The target was endoribonuclease YbeY from Longimonas.

Target sequence: MSVPHMISIELAPELDTLPVPIDAIDRLLTQVIAEQSEQSVEALNVVFGTHTLIRSLNVQYLDHDYNTDVLAFNLSETPKALEGEVYVDVETARERHDEFDTSVSAEIARYAVHGVLHLLGHTDKTEDGQAEMRRLEDQYVQVFTNAADTPA

Starting binder sequence: MYRIERKLLEAEEEAEANGLEARYAKVPVPGDPNAPFLYLFFMDGDKVPKTLEIYVVASDDPRRR

Co-folded model of the target and the binder:
């Protein structure tokens, strides 16, 4: 029996390329899980997609006929083992990264971290929860950016 | 096939194997209007012997104030 890799990363069919290395996202999210999760993570799939894909899922599952940056599905059947799936709208990152004076790649990393933190039980519905999520996201985006700036 | 799709297909197969019908519905959470649960109901006519909760979050712009 082989030990499956806990994280899988997919690109939606309409998304030809991702402007970040997939293995860099894998390492980042592995670190987030190792440091922030109290549960064993059995499986986590991250899907990088388009407005079309993510809006269609937002309509299908939530009856929300509008775009959203991130969708996070907690698919766990027990409280002991996390199974999850996170969708990230790469087109939003491409369109809005300048609003925050960040690169497209840093924005994509932030969205992925944001979705995973929700799966780990964080909330942005309270001021304290929002501040804590922002603090963690800033921390991990910095880790990601530092690793990406390392010469090959 | 994405994991949410596979999860729902597996639920439908489990329900059929037990003579039940699986269906899902969005359920709003008090105090959390933007992060509803998705409930899977395993139906035996008008009875529901089993449910499963899928917590779903749609979240925009993490830096919105």
């Amino acid at each position: 029996m082989s030990v499956p890799h806990m994280i899988s990363i997919e690109l939606a069919p309409e998304l030809d390329t991702l402007p970040v290395p997939i293995d860099a996202i894998d390492r980042l999210l592995t670190q987030v899980i190792a440091e922030q999760s109290e549960q064993s993570v059995e499986a986590l799939n991250v899907v990088f997609g388009t407005h079309t894909l993510i809006r269609s899922l937002n309509v299908q599952y939530l009856d929300h006929d509008y775009n959203t940056d991130v969708l996070a599905f907690n698919l766990s059947e027990t409280p002991k083992a996390l199974e999850g799936e996170v969708y990230v709208d790469v087109e939003t990152a491409r369109e809005r990264h300048d609003e925050f004076d960040t690169s497209v790649s840093a924005e994509i990393a932030r969205y992925a971290v944001h979705g995973v933190l929700h799966l780990l039980g964080h909330t942005d519905k309270t001021e304290d929860g929002q501040a804590e999520m922002r603090r963690l996201e800033d921390q991990y985006v910095q880790v990601f950016t530092n690793a990406a700036d390392t010469p090959a | 096939m994405y994991r949410i799709e596979r999860k729902l297909l597996e639920a439908e197969e489990e329900a059929e194997a037990n003579g039940l019908e699986a269906r899902y519905a969005k359920v709003p959470v008090p105090g959390d209007p933007n992060a509803p649960f998705l409930y899977l109901f395993f139906m035996d006519g008008d009875k529901v012997p089993k449910t499963l909760e899928i917590y779903v979050v749609a979240s925009d712009d993490p830096r919105r104030r």

All structures and effects on binding described here were computed, not measured.

The first candidate carried Tyr24Ser, in the binder's first strand, where the tyrosine only grazed the target's Gln60 and Tyr61. With this edit, the binder was predicted to hold the target about as before. Serine made no lasting contact, suggesting that the ring had contributed little. The starting design remained the parent, the design on which further edits were made.

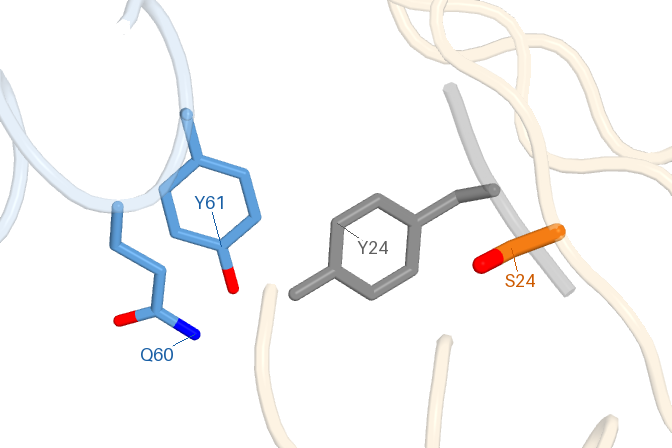
Tyr24Ser beside the target's Gln60 and Tyr61, with the old side chain gray, the new one orange and target residues blue. Throughout, dashed lines are the polar contacts of just the one model drawn; the text goes by what most predictions agree on, which may be fewer bonds.

The next candidate combined two loop edits, Tyr2Leu and Asp60Ser. Tyr2 lay against the target's Glu10, Val47, Leu53 and Tyr87, while Asp60 hydrogen-bonded to its Thr68 and the backbone of its Asp69. Together, the edits hindered predicted binding. Leucine reached only the target's Leu57 and Tyr87, and serine lost the hydrogen bonds. Either change could have been responsible, and neither was kept.

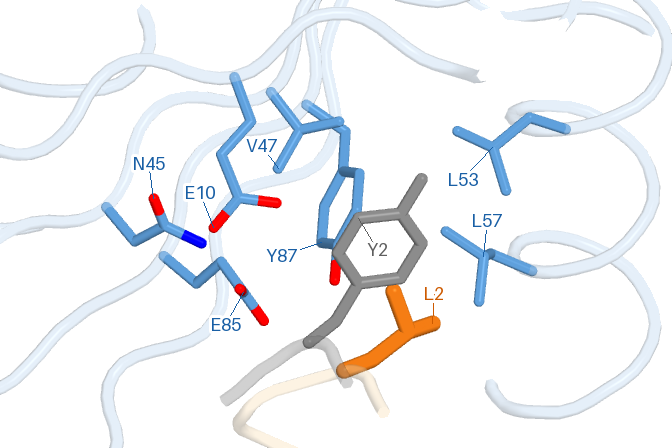
Tyr2Leu among target residues including Glu10, Val47, Leu53, Leu57 and Tyr87.

Ala58His enlarged a residue of the binder's third strand that rested against the target's Thr68. The variant showed a loss in computed affinity and was dropped. Histidine met the target's His64 and Leu71 instead, and binder Asp60 lost its hydrogen bond to the backbone of target Asp69. The bulky ring probably disturbed the close fit of the strand's end.

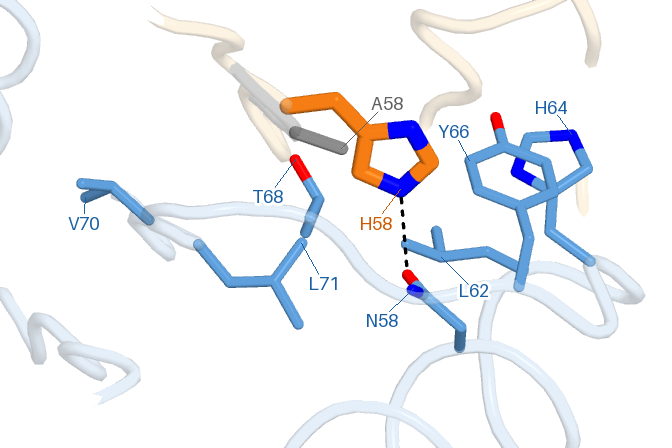
Ala58His with nearby target residues, including His64, Thr68 and Leu71.

Glu5Ala shortened a side chain in the binder's first helix that just brushed the target's Tyr61. Its predicted effect on binding was essentially null, and the parent stood. Alanine brushed the same ring, so the acid seemed dispensable. Binder Ser59 and Asp60 lost their hydrogen bonds to target Thr68 without evident cost.

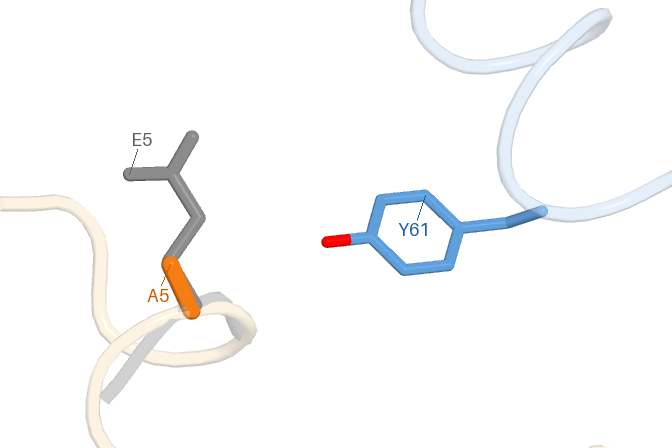
Glu5Ala next to the target's Tyr61.

Pro49Val altered a third-strand position that had no persistent contact with the target. Set against the parent, this variant was a stronger binder in the model and became the new parent. Valine made no lasting contact either, so the interface did not explain the gain. Valine favors strands and supplies the backbone NH that proline lacks, and it may have steadied the binder's own sheet.

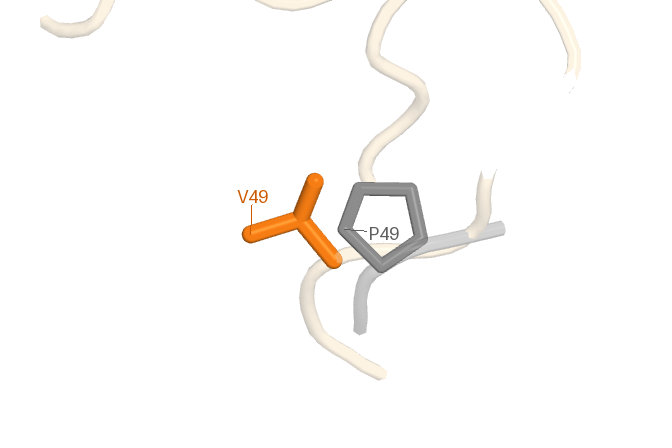
Pro49Val, with no target residue close enough to be drawn.

Tyr2Leu was then tried alone, replacing the ring that lay against the target's Glu10, Val47, Leu53 and Tyr87. The edited binder was expected to bind less avidly and was set aside. Leucine again touched only the target's Leu57 and Tyr87. With the edit isolated, the likely lesson was that a smaller aliphatic side chain could not cover this patch as the broad aromatic ring did.

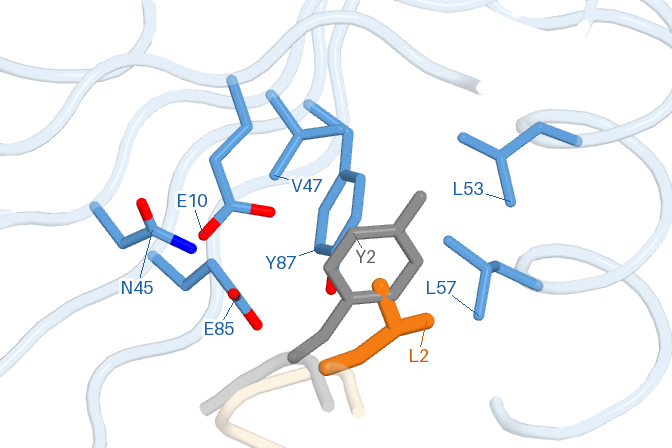
Tyr2Leu on its own, with target residues including Glu10, Val47, Leu53, Leu57 and Tyr87.

Phe42Gly and Glu53Gln came together. Phe42, in the second strand, made no stable target contact, and Glu53, in the third, skimmed the target's Asn74 and Ser76. For this binder, the pair impaired predicted binding and was discarded. Glutamine still skimmed Ser76, and the contacts offered little explanation. Exchanging a large hydrophobic residue for flexible glycine might have loosened the binder's fold.

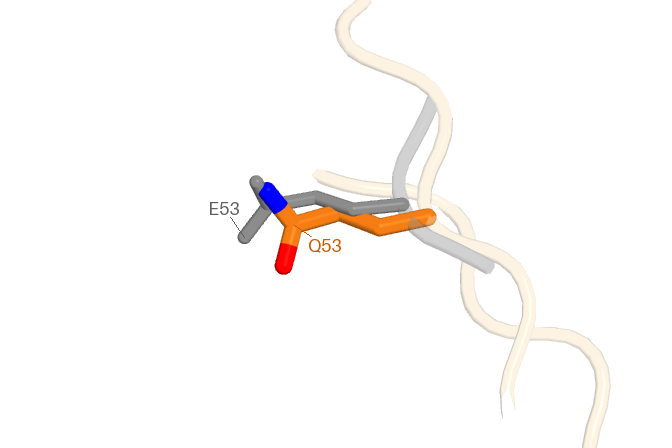
Glu53Gln, with no target residue near enough to appear.

Another candidate joined Arg3Asn and Pro62Lys. Arg3, in the first helix, touched the target's Asn45, formed a salt bridge with its Glu83 and hydrogen-bonded through the backbone to its Glu85. Pro62, in a loop, touched the target's Gln130. Computed affinity was about unchanged, so the parent stayed. Asparagine lost the salt bridge but kept the Glu85 bond and added one to the backbone of target Gly84, while lysine still touched Gln130. The salt bridge appeared replaceable, although the edits could have offset each other.

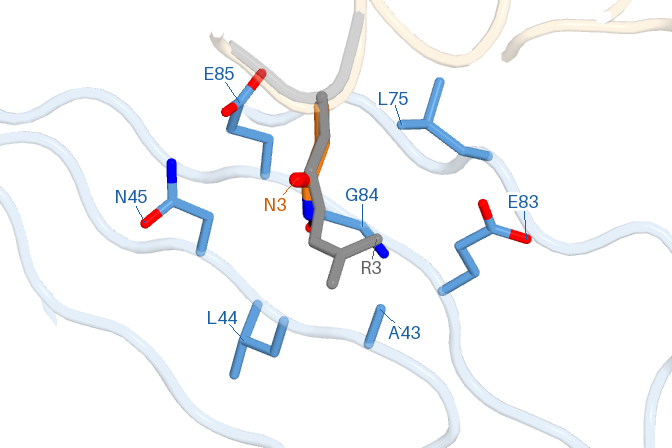
Arg3Asn among target residues including Asn45, Glu83, Gly84 and Glu85.

Tyr2Ile was paired with Val57Trp. Tyr2 covered the target patch around Val47, and Val57, in the third strand, paired with the backbone of the target's Ala72 and touched its His118. The predicted effect was strongly unfavorable, and both edits were dropped. Isoleucine, like leucine, reached only the target's Leu57 and Tyr87. Tryptophan kept valine's contacts and extended to the target's Thr123 and Lys125, but binder Leu8 and Ala58 lost their contacts with target Tyr61 and Thr68. Crowding may have compounded the loss of the tyrosine.

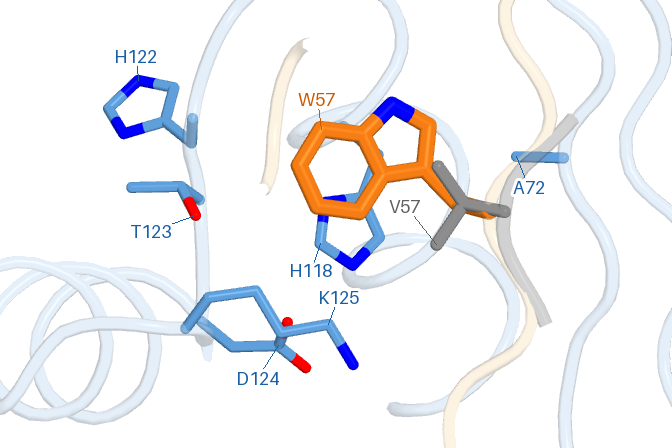
Val57Trp with target residues including Ala72, His118, Thr123 and Lys125.

Leu52Phe and Pro62Ala changed a third-strand residue lying against the target's Glu77 and the loop residue touching its Gln130. This variant was modelled as a weaker binder than the parent and was not retained. Phenylalanine kept the Glu77 contact, whereas alanine left Gln130 and only grazed the target's His114. A more flexible loop or an ill-fitting ring could have accounted for the loss.

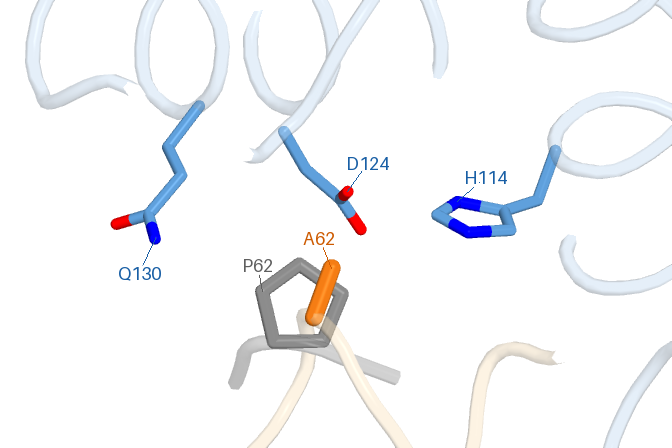
Pro62Ala near the target's His114, Asp124 and Gln130.

Tyr55Arg and Val56Ala altered neighbors in the third strand. Tyr55 paired with the backbone of the target's Asn74, and Val56 nestled against its Leu62 and Phe73. With these edits, the binder was predicted to bind more avidly, and it became the parent. Both new residues preserved those contacts, and binder Leu38 and Ile54 now also reached Phe73. Alanine may have made room for them, or arginine may have suited the acidic target, although it formed no salt bridge.

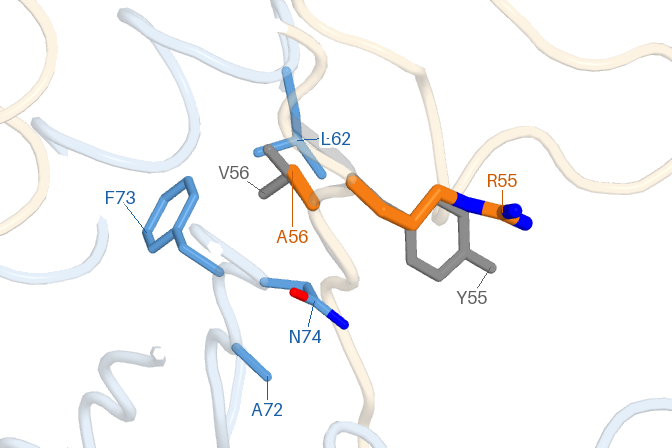
Tyr55Arg and Val56Ala with the target's Leu62, Ala72, Phe73 and Asn74.

The following candidate carried Asn34Ser and Arg55Tyr. Asn34, in a loop, lightly touched the target's Leu62, His64 and Tyr66, while Arg55 paired with the backbone of its Asn74. The combination hindered binding in the prediction and was rejected. Serine made no lasting contact, and binder Pro33 lost its backbone hydrogen bond to target His64. Tyrosine kept the pairing and also leaned on Asn74. The result was consistent with a preference for arginine, but the loop edit could equally have explained it.

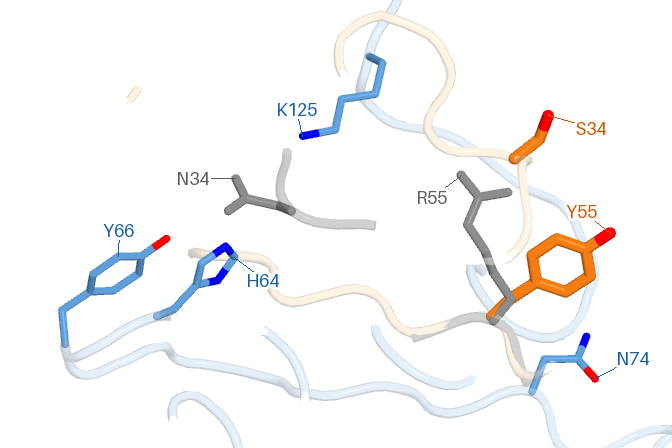
Asn34Ser and Arg55Tyr with the target's His64, Tyr66, Asn74 and Lys125.

Leu8Asn replaced a first-helix leucine that lay against the target's Tyr61. The variant suffered a large loss in predicted affinity and was not carried forward. Asparagine hydrogen-bonded to Tyr61, but binder Pro33 and Ser59 lost hydrogen bonds to the target's His64 and His118. Being polar and a poor helix former, asparagine probably unsettled the packing of the helix in a way its new bond could not repay.

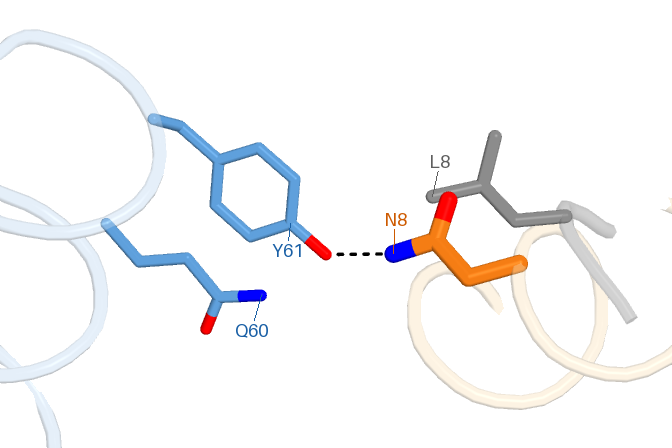
Leu8Asn beside the target's Gln60 and Tyr61.

Tyr2Glu and Arg3Lys changed both the ring over the target's Val47 and the salt-bridge partner of its Glu83. Their computed effect on binding was unfavorable, leaving the parent in place. Lysine preserved the salt bridge and the backbone bond to target Glu85, whereas glutamate touched only the target's Leu57 and Tyr87. Given the result for Tyr2Leu alone, the missing ring was the likelier cause.

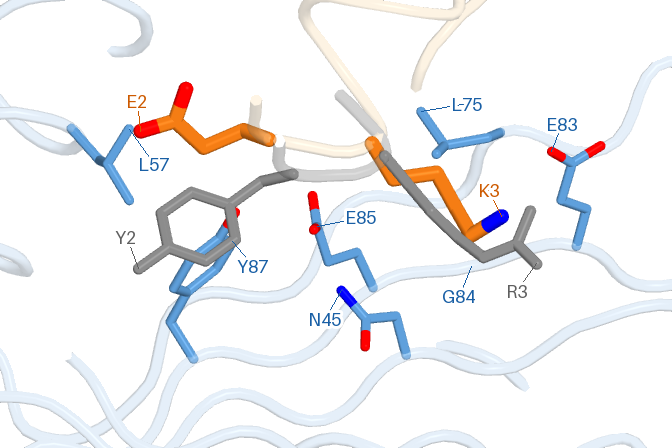
Tyr2Glu and Arg3Lys with target residues including Leu57, Glu83, Glu85 and Tyr87.

Arg3Tyr was combined with Lys26Tyr. Arg3 formed its salt bridge with the target's Glu83. In this parent, Lys26 of the first strand formed another with the target's Asp63, touched its Tyr61 and hydrogen-bonded to its Gln60 backbone. The variant was predicted to be a weaker binder and was dropped. Tyr3 spread onto the target's Ala43 and Leu75 and hydrogen-bonded to Glu83, while Tyr26 kept only the Gln60 bond. Removing both positive charges beside target acids plausibly outweighed the added contact.

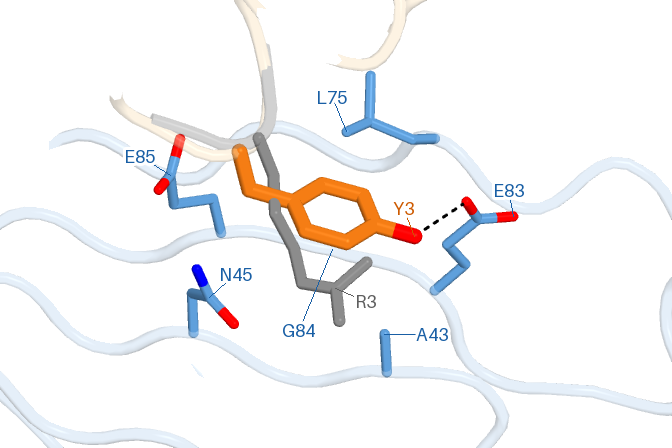
Arg3Tyr among target residues including Ala43, Leu75, Glu83 and Glu85.

Pro36Ala and Ala56Val edited the second and third strands. Pro36 rested against the target's Leu62, and Ala56 against its Leu62 and Phe73. With both edits, the binder was expected to bind far more avidly, and it became the parent. Ala36 only brushed the target's Tyr61 and Leu62, while Val56 touched Tyr61, Leu62 and Phe73. Binder Leu8 lost contact with Tyr61, hinting that its value lay partly within the binder, and Leu38 and Ile54 withdrew from Phe73. Removing proline may have relaxed the sheet and let valine fill this hydrophobic site, though neither edit was tested alone.

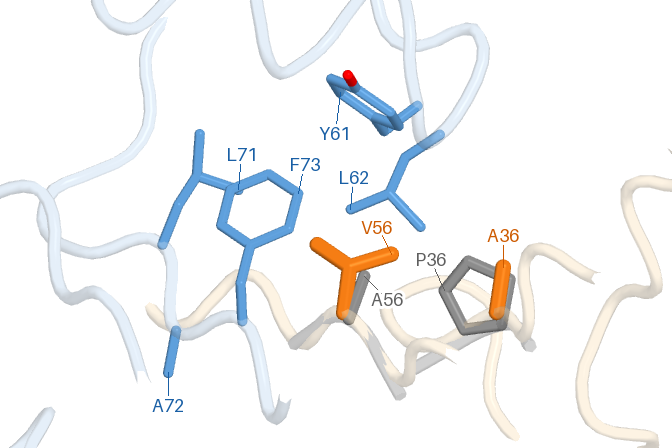
Pro36Ala and Ala56Val with the target's Tyr61, Leu62, Leu71, Ala72 and Phe73.

This candidate was the best overall, with a confidently modelled interface and far better predicted binding than the start. Because Val56 had been restored, it differed only by Pro36Ala, Pro49Val and Tyr55Arg.

Final binder sequence: MYRIERKLLEAEEEAEANGLEARYAKVPVPGDPNAAFLYLFFMDGDKVVKTLEIRVVASDDPRRR

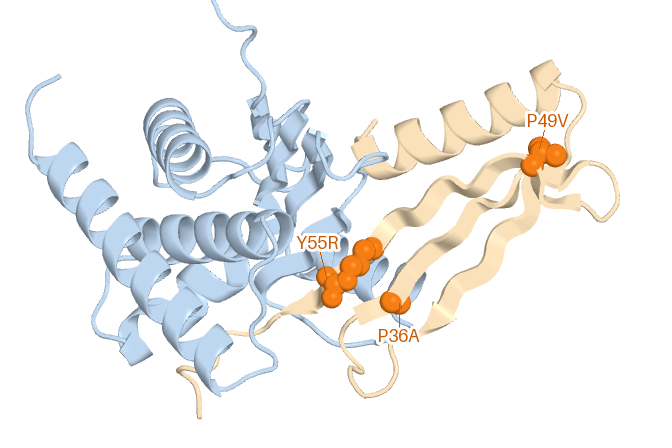
The final complex, with the target pale blue, the binder pale orange and side chains that differ from the start shown as orange spheres.

Taken together, the predictions favored a binder strand whose residues 55, 57 and 59 paired with the backbone of the target's Asn74, Ala72 and Val70. Along it, they favored compact side chains, Val57 and Ala58, with Ser59 hydrogen-bonding to the target's His114 and Asp124. Binder Ile4, Leu38 and Val56 supplied hydrophobic cover for the patch formed by the target's Tyr61, Leu62 and Phe73. Position 2 did best with tyrosine and position 8 with leucine. Binder Arg3, Lys7 and Lys26 complemented the target's Glu83, Glu77 and Asp63, although position 3 appeared to tolerate asparagine.

Valine was preferred to proline at binder position 49, while the support for Ala36 and Arg55 came only from paired edits. The predictions argued against losing the ring at position 2, placing asparagine at 8 or adding bulk at 58, and less certainly against tryptophan at 57, glycine at 42 or removing both positive charges at 3 and 26.